# Reshaping a minibinder for an ArsR family regulator

The target is an ArsR family transcriptional regulator from Desulfoluna, or possibly one domain of it: MNFNALTEHDVAVKRLAELGNGTRLAIIRYLVNEGPEGVPVGQVQKALGVPPSTLSHHIARLMSAGLLRQERNSRTLYCHAEVSAIDALASYIRSACLCAETA

The starting design is a minibinder of 68 residues: GLFKSREELIAAMLEFVRSQPGQDWFYEQLLEMSEEARTAHLREYFRLNADDYPEARELYRAFVYFFQ

Predicted starting complex, target first:
């Protein structure tokens, strides 16, 4: 079995599982909509309207899947959606599941 | 058992949060909260993580025992 092919499958499964949650998908969509500069974690919390404990849990899961990264700038912790990971997941789904030439 | 007091358990729960990647903001929020709010947020955090992390599950079980 090809380890590279299995790794891509395992990564896709993890990412799909994590994005299959309403709050986690909303976090990613919010971050993408706010743009590439990143969003302070407190602003994400306020916009999503979830408790800090809930947000922290979901952020940790998104980070473990490579869908979100954090960057500290001075006193502020910024969240960034990993757009390249989202693109890679979409490409994998199309190639592995659809076999479409017009992707 | 494993903990002699509620205070010892809360300290262990805070240390677990502090030790986790990507939890710096949540840890900072916990330090600024009232004792009552901190306890409630720790309960929920550990409840959410209990299925994925053995140490979190142990701490959550202890929390339920001490805080009924």
């Amino acid at each position: 079995m090809n380890f590279n092919a299995l790794t891509e499958h395992d990564v896709a499964v993890k990412r799909l599982a994590e994005l299959g949650n309403g709050t986690r998908l909303a976090i990613i969509r919010y971050l993408v909509n706010e743009g590439p500069e990143g969003v302070p974690v407190g602003q994400v919390q306020k916009a999503l309207g979830v408790p800090p404990s809930t947000l922290s849990h979901h952020i940790a899961r998104l980070m473990s899947a490579g869908l979100l990264r954090q960057e500290r700038n001075s006193r502020t912790l910024y969240c960034h959606a990993e757009v390249s990971a989202i693109d890679a997941l979409a490409s994998y789904i199309r190639s592995a599941c659809l076999c479409a030439e017009t992707a | 058992g494993l903990f002699k007091s509620r205070e010892e358990l809360i300290a262990a729960m805070l240390e677990f949060v502090r030790s986790q990647p990507g939890q710096d903001w949540f840890y900072e929020q916990l330090l600024e909260m009232s004792e009552e709010a901190r306890t409630a947020h720790l309960r929920e955090y550990f409840r959410l993580n209990a299925d994925d992390y053995p140490e979190a599950r142990e701490l959550y079980r202890a929390f339920v025992y001490f805080f009924q």

The site centers on a target helix that begins at Pro52 and runs through Ser53, Ser56, His57 and Arg61. Nearby lie the target's Val41, Gly42 and Gln45, on another helix, and Arg72, on a strand. The binder meets this surface with its second helix, which carries Gln23, Trp25, Phe26 and Glu28, and its third, which carries His41, Tyr45, Leu48 and Asn49.

All structures and binding outcomes here are computational predictions, and none has been measured. Each variant is made from, and compared with, the best design so far, called the parent.

## 1. Positions 24 and 26

The first variant changes aspartate 24 to glutamate and phenylalanine 26 to proline. Asp24 only grazes the target's Arg72, while Phe26 rests against the target's Pro52, Ser53 and Ser56.

In the prediction, the pair seems to hurt, and the binder has no reliable placement. Proline could both disturb the second helix and remove useful packing, though its effect cannot be separated from the glutamate's.

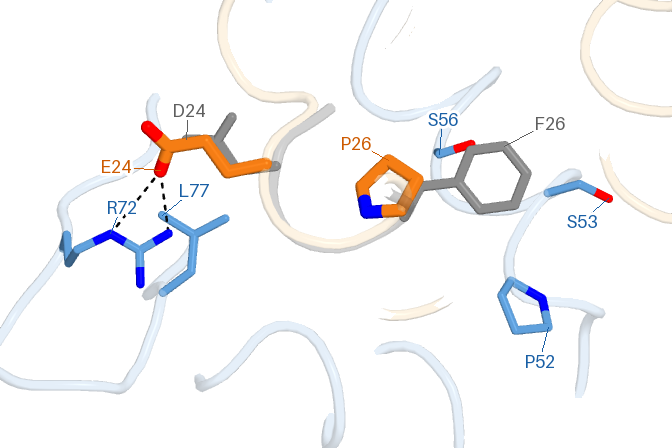
Phenylalanine 26 to proline and aspartate 24 to glutamate, with old side chains in gray, new ones in orange, and the target's Pro52, Ser53, Ser56, Arg72 and Leu77 in blue. Throughout, dashed lines are the polar contacts of just the one model drawn; only those that persist from model to model count as bonds in the text.

## 2. Position 26

Changing phenylalanine 26 to asparagine, alone, replaces the ring over the target's Pro52, Ser53 and Ser56 with a small amide.

The model says this weakens the interface, and it cannot settle on a bound arrangement. A short polar group probably cannot cover the patch as a broad ring does.

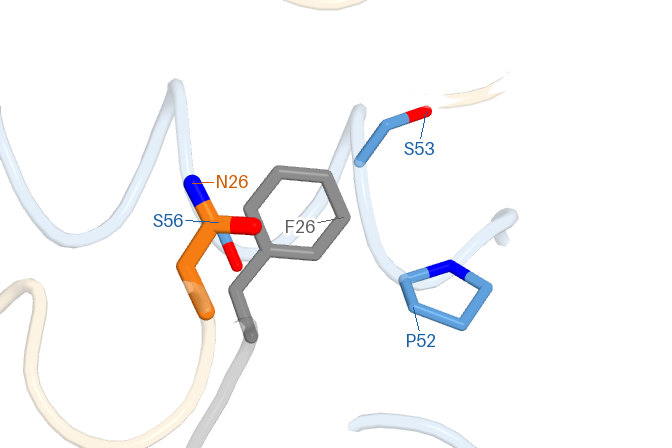
Phenylalanine 26 to asparagine, beside the target's Pro52, Ser53 and Ser56.

## 3. Positions 28 and 45

This variant takes glutamate 28 to glutamine and tyrosine 45 to glutamate. Glu28 forms a salt bridge with the target's Arg72, and Tyr45 leans on the target's Ser56.

There is reason to expect weaker binding, and the docking becomes uncertain. The lost charge pair, the lost ring, or both could be responsible.

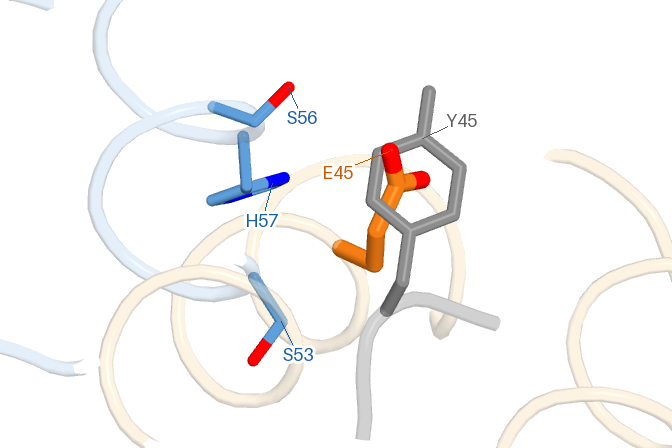
Tyrosine 45 to glutamate, overlaid on the parent's pose, with the target's Ser53, Ser56 and His57.

## 4. Position 48

Changing leucine 48 to glycine removes a side chain that lies against the target's Thr54 and His57.

The variant is predicted to bind less strongly than the parent, with no clear position on the target. Glycine offers little packing surface and may also loosen the third helix.

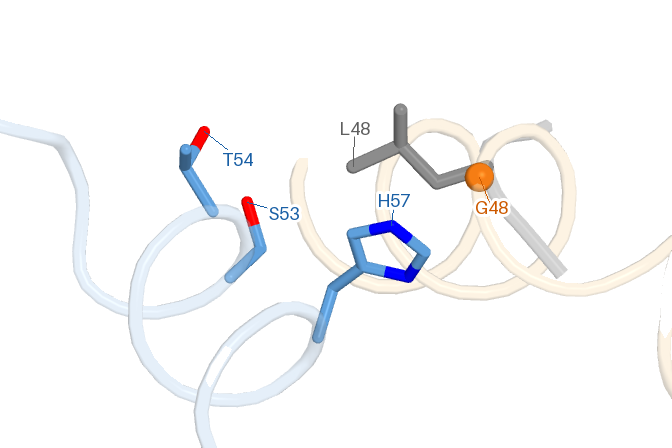
Leucine 48 to glycine, near the target's Ser53, Thr54 and His57.

## 5. Position 41

Next comes histidine 41 to glutamate, in the third helix. His41 touches the target's Pro52 and Ser53.

Modeling suggests that the binder gains a great deal of affinity, and this variant becomes the parent. Glu41 touches the target's Ser53 and hydrogen bonds to both its backbone and its side chain. Elsewhere, the binder's Asp24 gains a salt bridge to the target's Arg72.

The first turn of a helix has unpaired backbone NH groups and a partial positive charge. The target's Ser53 sits in such a turn, which likely explains why a carboxylate suits it.

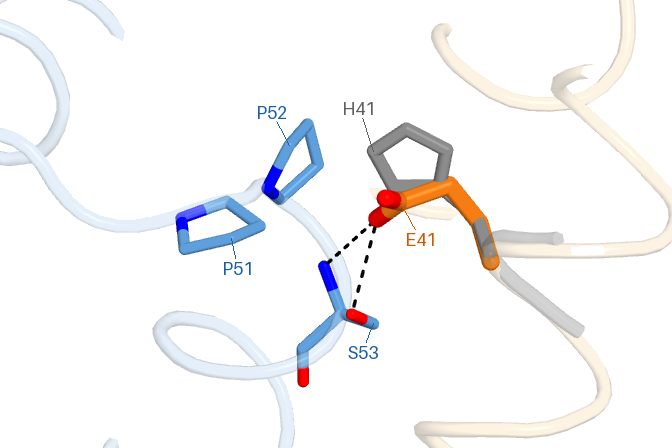
Histidine 41 to glutamate, with the target's Pro51, Pro52 and Ser53.

## 6. Position 26

Changing phenylalanine 26 to methionine puts a flexible, nonpolar chain where the ring meets the target's Pro52, Ser53 and Ser56.

The change seems to hurt predicted binding badly, leaving no trustworthy bound structure. Hydrophobicity alone is apparently not enough here, and the ring's flat, rigid shape may matter.

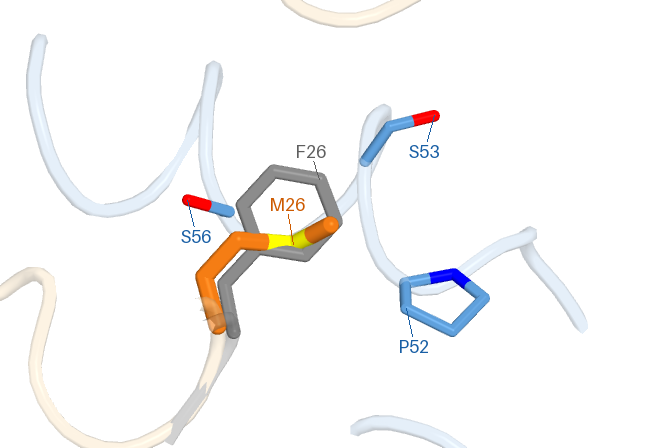
Phenylalanine 26 to methionine, beside the target's Pro52, Ser53 and Ser56.

## 7. Position 33

This variant changes methionine 33 to threonine. In the parent, Met33 reaches from a loop to the target's Pro52.

The model says the interface weakens greatly. Thr33 makes no lasting contact, and the binder's Trp25 shifts from the target's Gly42 and Gln45 toward Ser56 and Leu77. Threonine is probably too short to help enclose the proline.

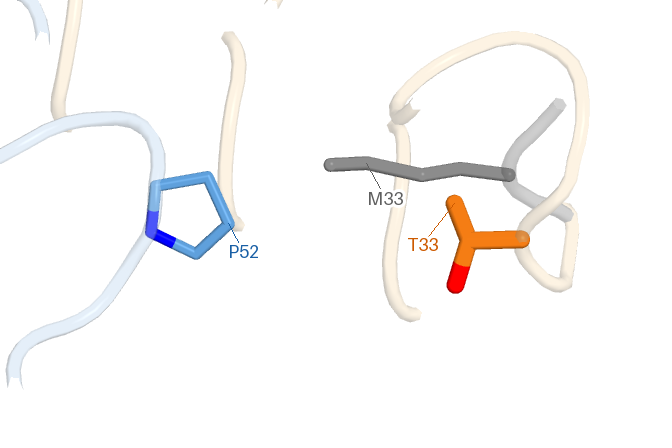
Methionine 33 to threonine, with the target's Pro52.

## 8. Positions 26 and 45

Here the substitutions are phenylalanine 26 to serine and tyrosine 45 to asparagine. Both rings touch the target's Ser53 and Ser56, and Phe26 also meets its Pro52.

There is reason to expect much weaker binding, and the binder cannot be placed with confidence. Although the target's serines are polar, they seem to favor cover from large rings. Neither substitution can be blamed individually.

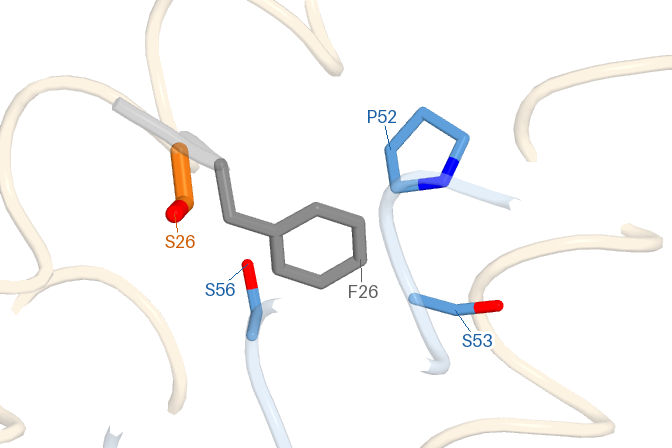
Phenylalanine 26 to serine, overlaid on the parent's pose, with the target's Pro52, Ser53 and Ser56.

## 9. Positions 41 and 48

This variant pairs glutamate 41 to aspartate with leucine 48 to methionine. Glu41 hydrogen bonds to the target's Ser53, and Leu48 rests on the target's His57.

Computed binding is far weaker than the parent's. Asp41 keeps the hydrogen bonds, and Met48 touches the target's Ser53 and His57. However, the binder's Glu44 loses touch with that serine, and its Tyr45 leaves the target's Ser56. The shorter acid may pull the helix out of position, or methionine may fit poorly.

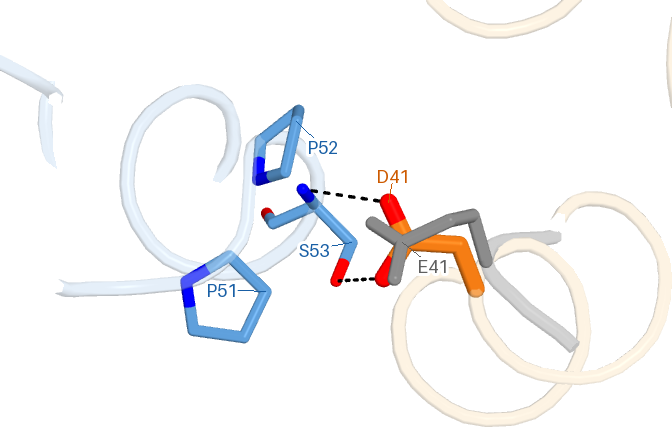
Glutamate 41 to aspartate, with the target's Pro51, Pro52 and Ser53.

## 10. Position 41

Changing glutamate 41 to arginine reverses the charge of the side chain bonded to the target's Ser53.

Modeling suggests a large loss of affinity, and no dependable arrangement emerges. Arginine is a bulky, positive hydrogen bond donor, probably a poor partner for the NH groups at the start of a helix.

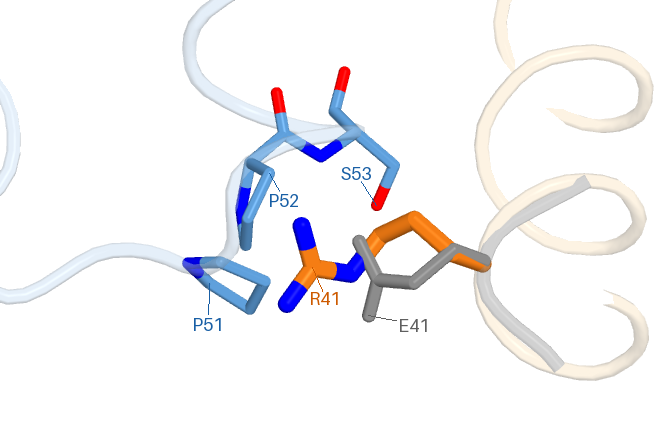
Glutamate 41 to arginine, overlaid on the parent's pose, with the target's Pro51, Pro52 and Ser53.

## 11. Positions 41 and 67

Now glutamate 41 to asparagine comes with phenylalanine 67 to tryptophan. Glu41 bonds to the target's Ser53, while Phe67, near the binder's end, has no regular partner on the target.

The pair seems to hurt modeled binding. Asn41 keeps the hydrogen bonds, and Trp67 stays out of the interface, so the contacts do not explain the loss. Glutamate's charge or reach may matter, but the tryptophan could also contribute.

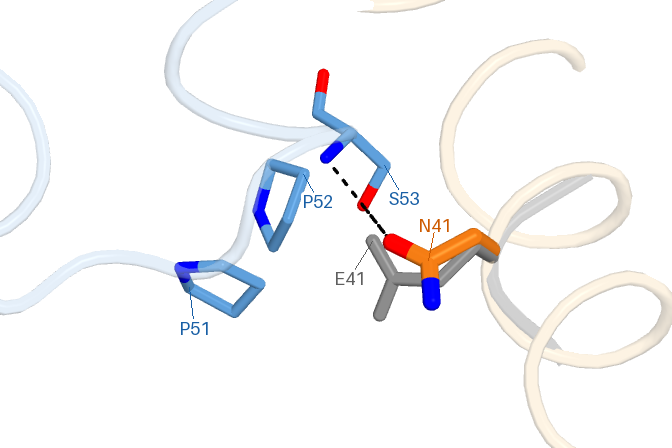
Glutamate 41 to asparagine, with the target's Pro51, Pro52 and Ser53.

## 12. Positions 26 and 28

This variant changes phenylalanine 26 to isoleucine and glutamate 28 to leucine. Phe26 covers the target's Pro52, Ser53 and Ser56, while Glu28 has no persistent contact in this parent.

The model says the interface becomes much weaker. Ile26 touches the same residues, and Leu28 remains unengaged. Among other shifts, the binder's Trp25 and Tyr45 lose the target's Gly42 and Ser56 respectively, while its Gln29 gains a hydrogen bond to the target's Gln45. A branched chain may fit less snugly than a ring, though this variant does not isolate that effect.

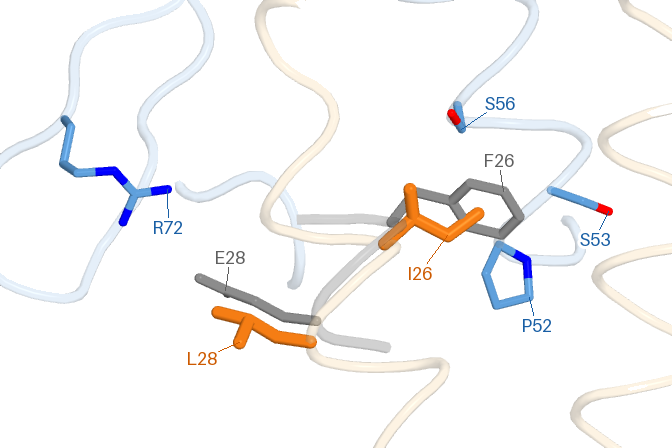
Phenylalanine 26 to isoleucine and glutamate 28 to leucine, with the target's Pro52, Ser53, Ser56 and Arg72.

## 13. Position 26

Changing phenylalanine 26 to tyrosine adds a hydroxyl to the ring over the target's Pro52, Ser53 and Ser56.

There is reason to expect about the same binding, so the parent stays. Tyr26 keeps those contacts while its neighbors adjust: the binder's Gln29 gains a hydrogen bond to the target's Gln45, for example, and its Met33 leaves the target's Pro52. This tolerance suggests that the aromatic ring is what counts.

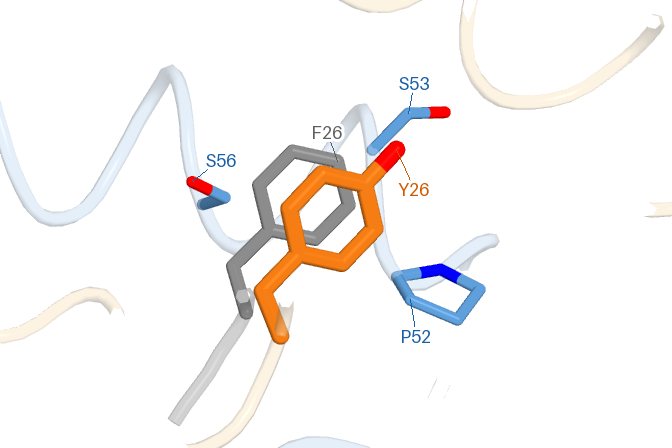
Phenylalanine 26 to tyrosine, beside the target's Pro52, Ser53 and Ser56.

## 14. Position 49

Next is asparagine 49 to serine, in the third helix. Asn49 hydrogen bonds to the target's His57.

The variant is predicted to bind more strongly and becomes the parent, carrying Glu41 with it. Ser49 bonds to the same histidine, so the contacts offer no clear explanation. Perhaps the smaller side chain makes that bond with less crowding.

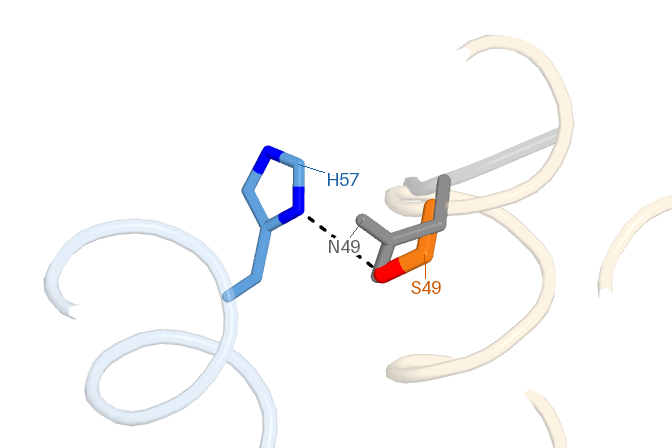
Asparagine 49 to serine, with the target's His57.

## 15. Position 48

Changing leucine 48 to asparagine replaces the nonpolar group against the target's His57 with a polar one of similar size.

Modeling suggests that affinity falls sharply. Asn48 still touches the histidine, but the binder's Ser49 loses its hydrogen bond there, and its Glu44 and Tyr45 lose the target's Ser53. A new bond from the binder's Gln23 to the target's Ser56 does not compensate. Leucine likely helps seat this whole stretch of helix.

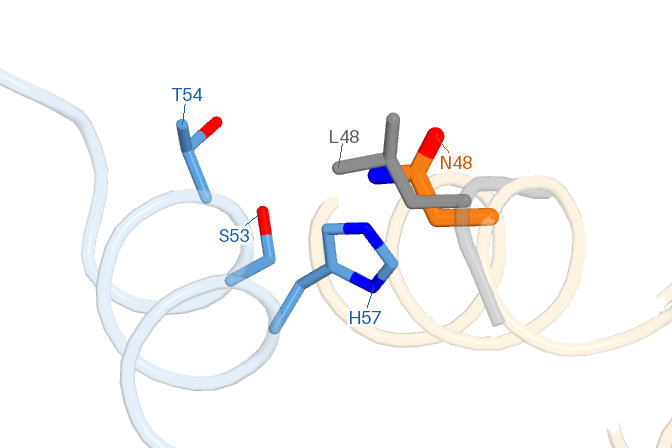
Leucine 48 to asparagine, near the target's Ser53, Thr54 and His57.

## 16. Positions 25 and 26

This variant combines tryptophan 25 to threonine with phenylalanine 26 to asparagine. Trp25 spans the target's Val41, Gly42, Gln45, Pro52 and Leu55, next to the patch under Phe26.

Together they seem to hurt severely, and the prediction finds no convincing complex. Removing both rings probably strips away much of the second helix's packing surface. Asn26 is unfavorable alone in variant 2, so threonine's share is unclear.

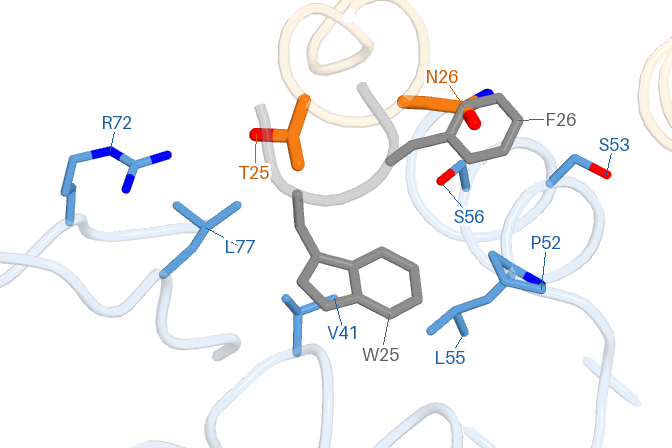
Tryptophan 25 to threonine and phenylalanine 26 to asparagine, with target residues including Val41, Pro52, Ser53, Leu55 and Ser56.

## 17. Positions 31 and 46

Here the substitutions are leucine 31 to alanine, in the second helix, and phenylalanine 46 to valine, in the third. Neither original residue consistently touches the target.

The model says the interface strengthens, and both are carried into the new parent. Ala31 and Val46 also stay clear of the target. Elsewhere, the binder's Pro21 now meets the target's Ala60 and Met63, and its Gln23 settles against the target's Ser56, while its Asp24 loses the salt bridge to Arg72. Smaller side chains may let the binder's helices repack, but neither substitution can take the credit alone.

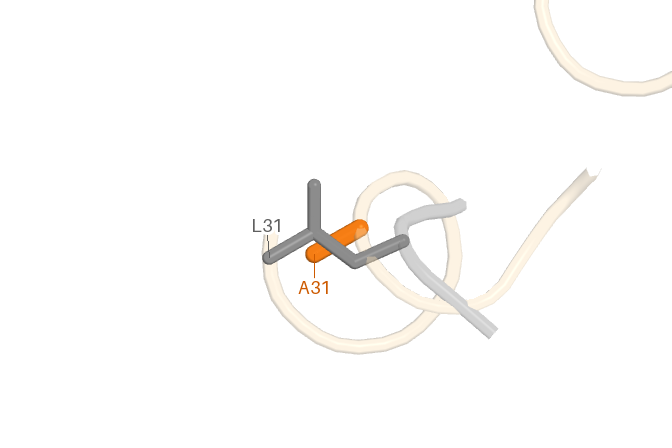
Leucine 31 to alanine, with no target residue close enough to be drawn.

## 18. Position 48

Changing leucine 48 to phenylalanine enlarges the side chain that, in this parent, touches the target's Thr54 and His57.

The variant is expected to bind less strongly than the parent. Phe48 touches the same residues, so the contacts leave the loss unexplained. The ring may be too bulky or rigid for this spot.

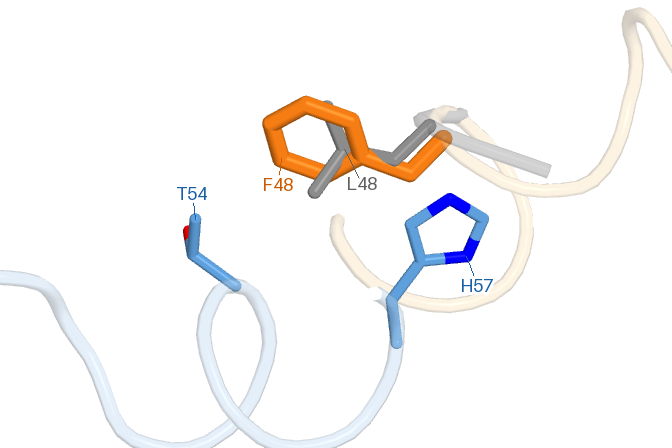
Leucine 48 to phenylalanine, with the target's Thr54 and His57.

## 19. Position 28

This variant changes glutamate 28 to valine. In the current parent, Glu28 again forms a salt bridge with the target's Arg72.

Modeling suggests that the binder roughly retains its affinity, and the parent is kept. Val28 has no stable contact with the target. The bridge probably adds little, as is common for charge pairs exposed to water.

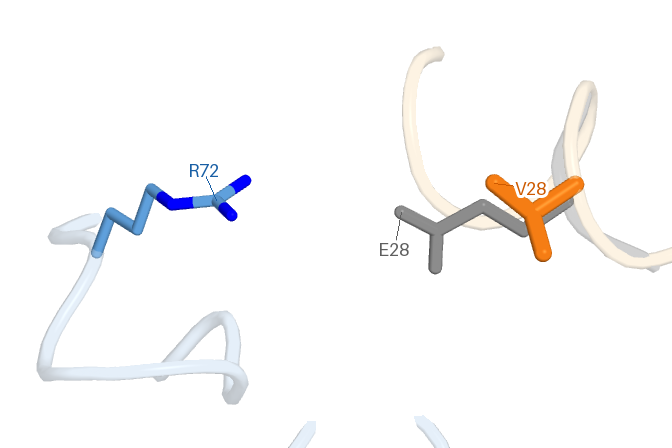
Glutamate 28 to valine, with the target's Arg72.

## The resulting design

The best design overall is variant 17: GLFKSREELIAAMLEFVRSQPGQDWFYEQLAEMSEEARTAELREYVRLSADDYPEARELYRAFVYFFQ

It carries histidine 41 to glutamate, asparagine 49 to serine, leucine 31 to alanine and phenylalanine 46 to valine. Its predicted binding is far better than the starting design's, and its interface is modeled with confidence.

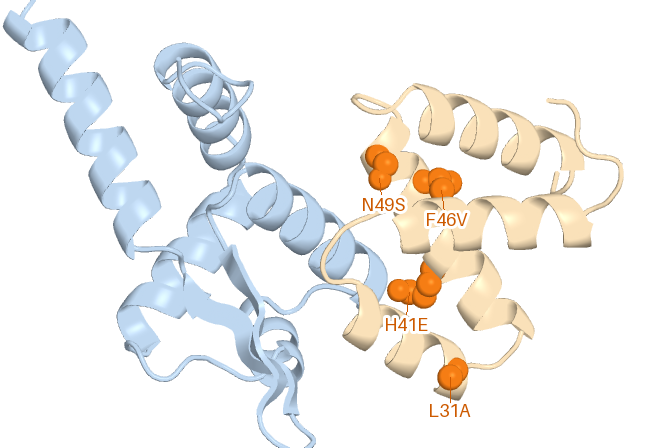
The final complex, with the target in pale blue, the binder in pale orange, and side chains that differ from the start as orange spheres.

## What this target wants from a binder

The predictions favor a binder that surrounds the start of the target helix at Pro52 and Ser53. Glutamate is preferred at binder position 41, where it hydrogen bonds to that serine. Around it, the favored binder has phenylalanine or tyrosine at 26 and methionine at 33. It also keeps Trp25 and Tyr45, although these are tested only in paired substitutions.

Against the target's His57, the predictions favor leucine at binder position 48 and serine at 49. Away from the interface, the smaller pair Ala31 and Val46 is preferred, while the salt bridge from the binder's Glu28 appears dispensable.

The predictions argue against nonaromatic residues at 26, threonine at 33, arginine at 41, and glycine, asparagine or phenylalanine at 48. Variants with aspartate or asparagine at 41 also fare worse, each alongside another substitution. Several disfavored side chains touch the same target residues as those they replace, so shape and chemistry appear to matter even when the contact is kept.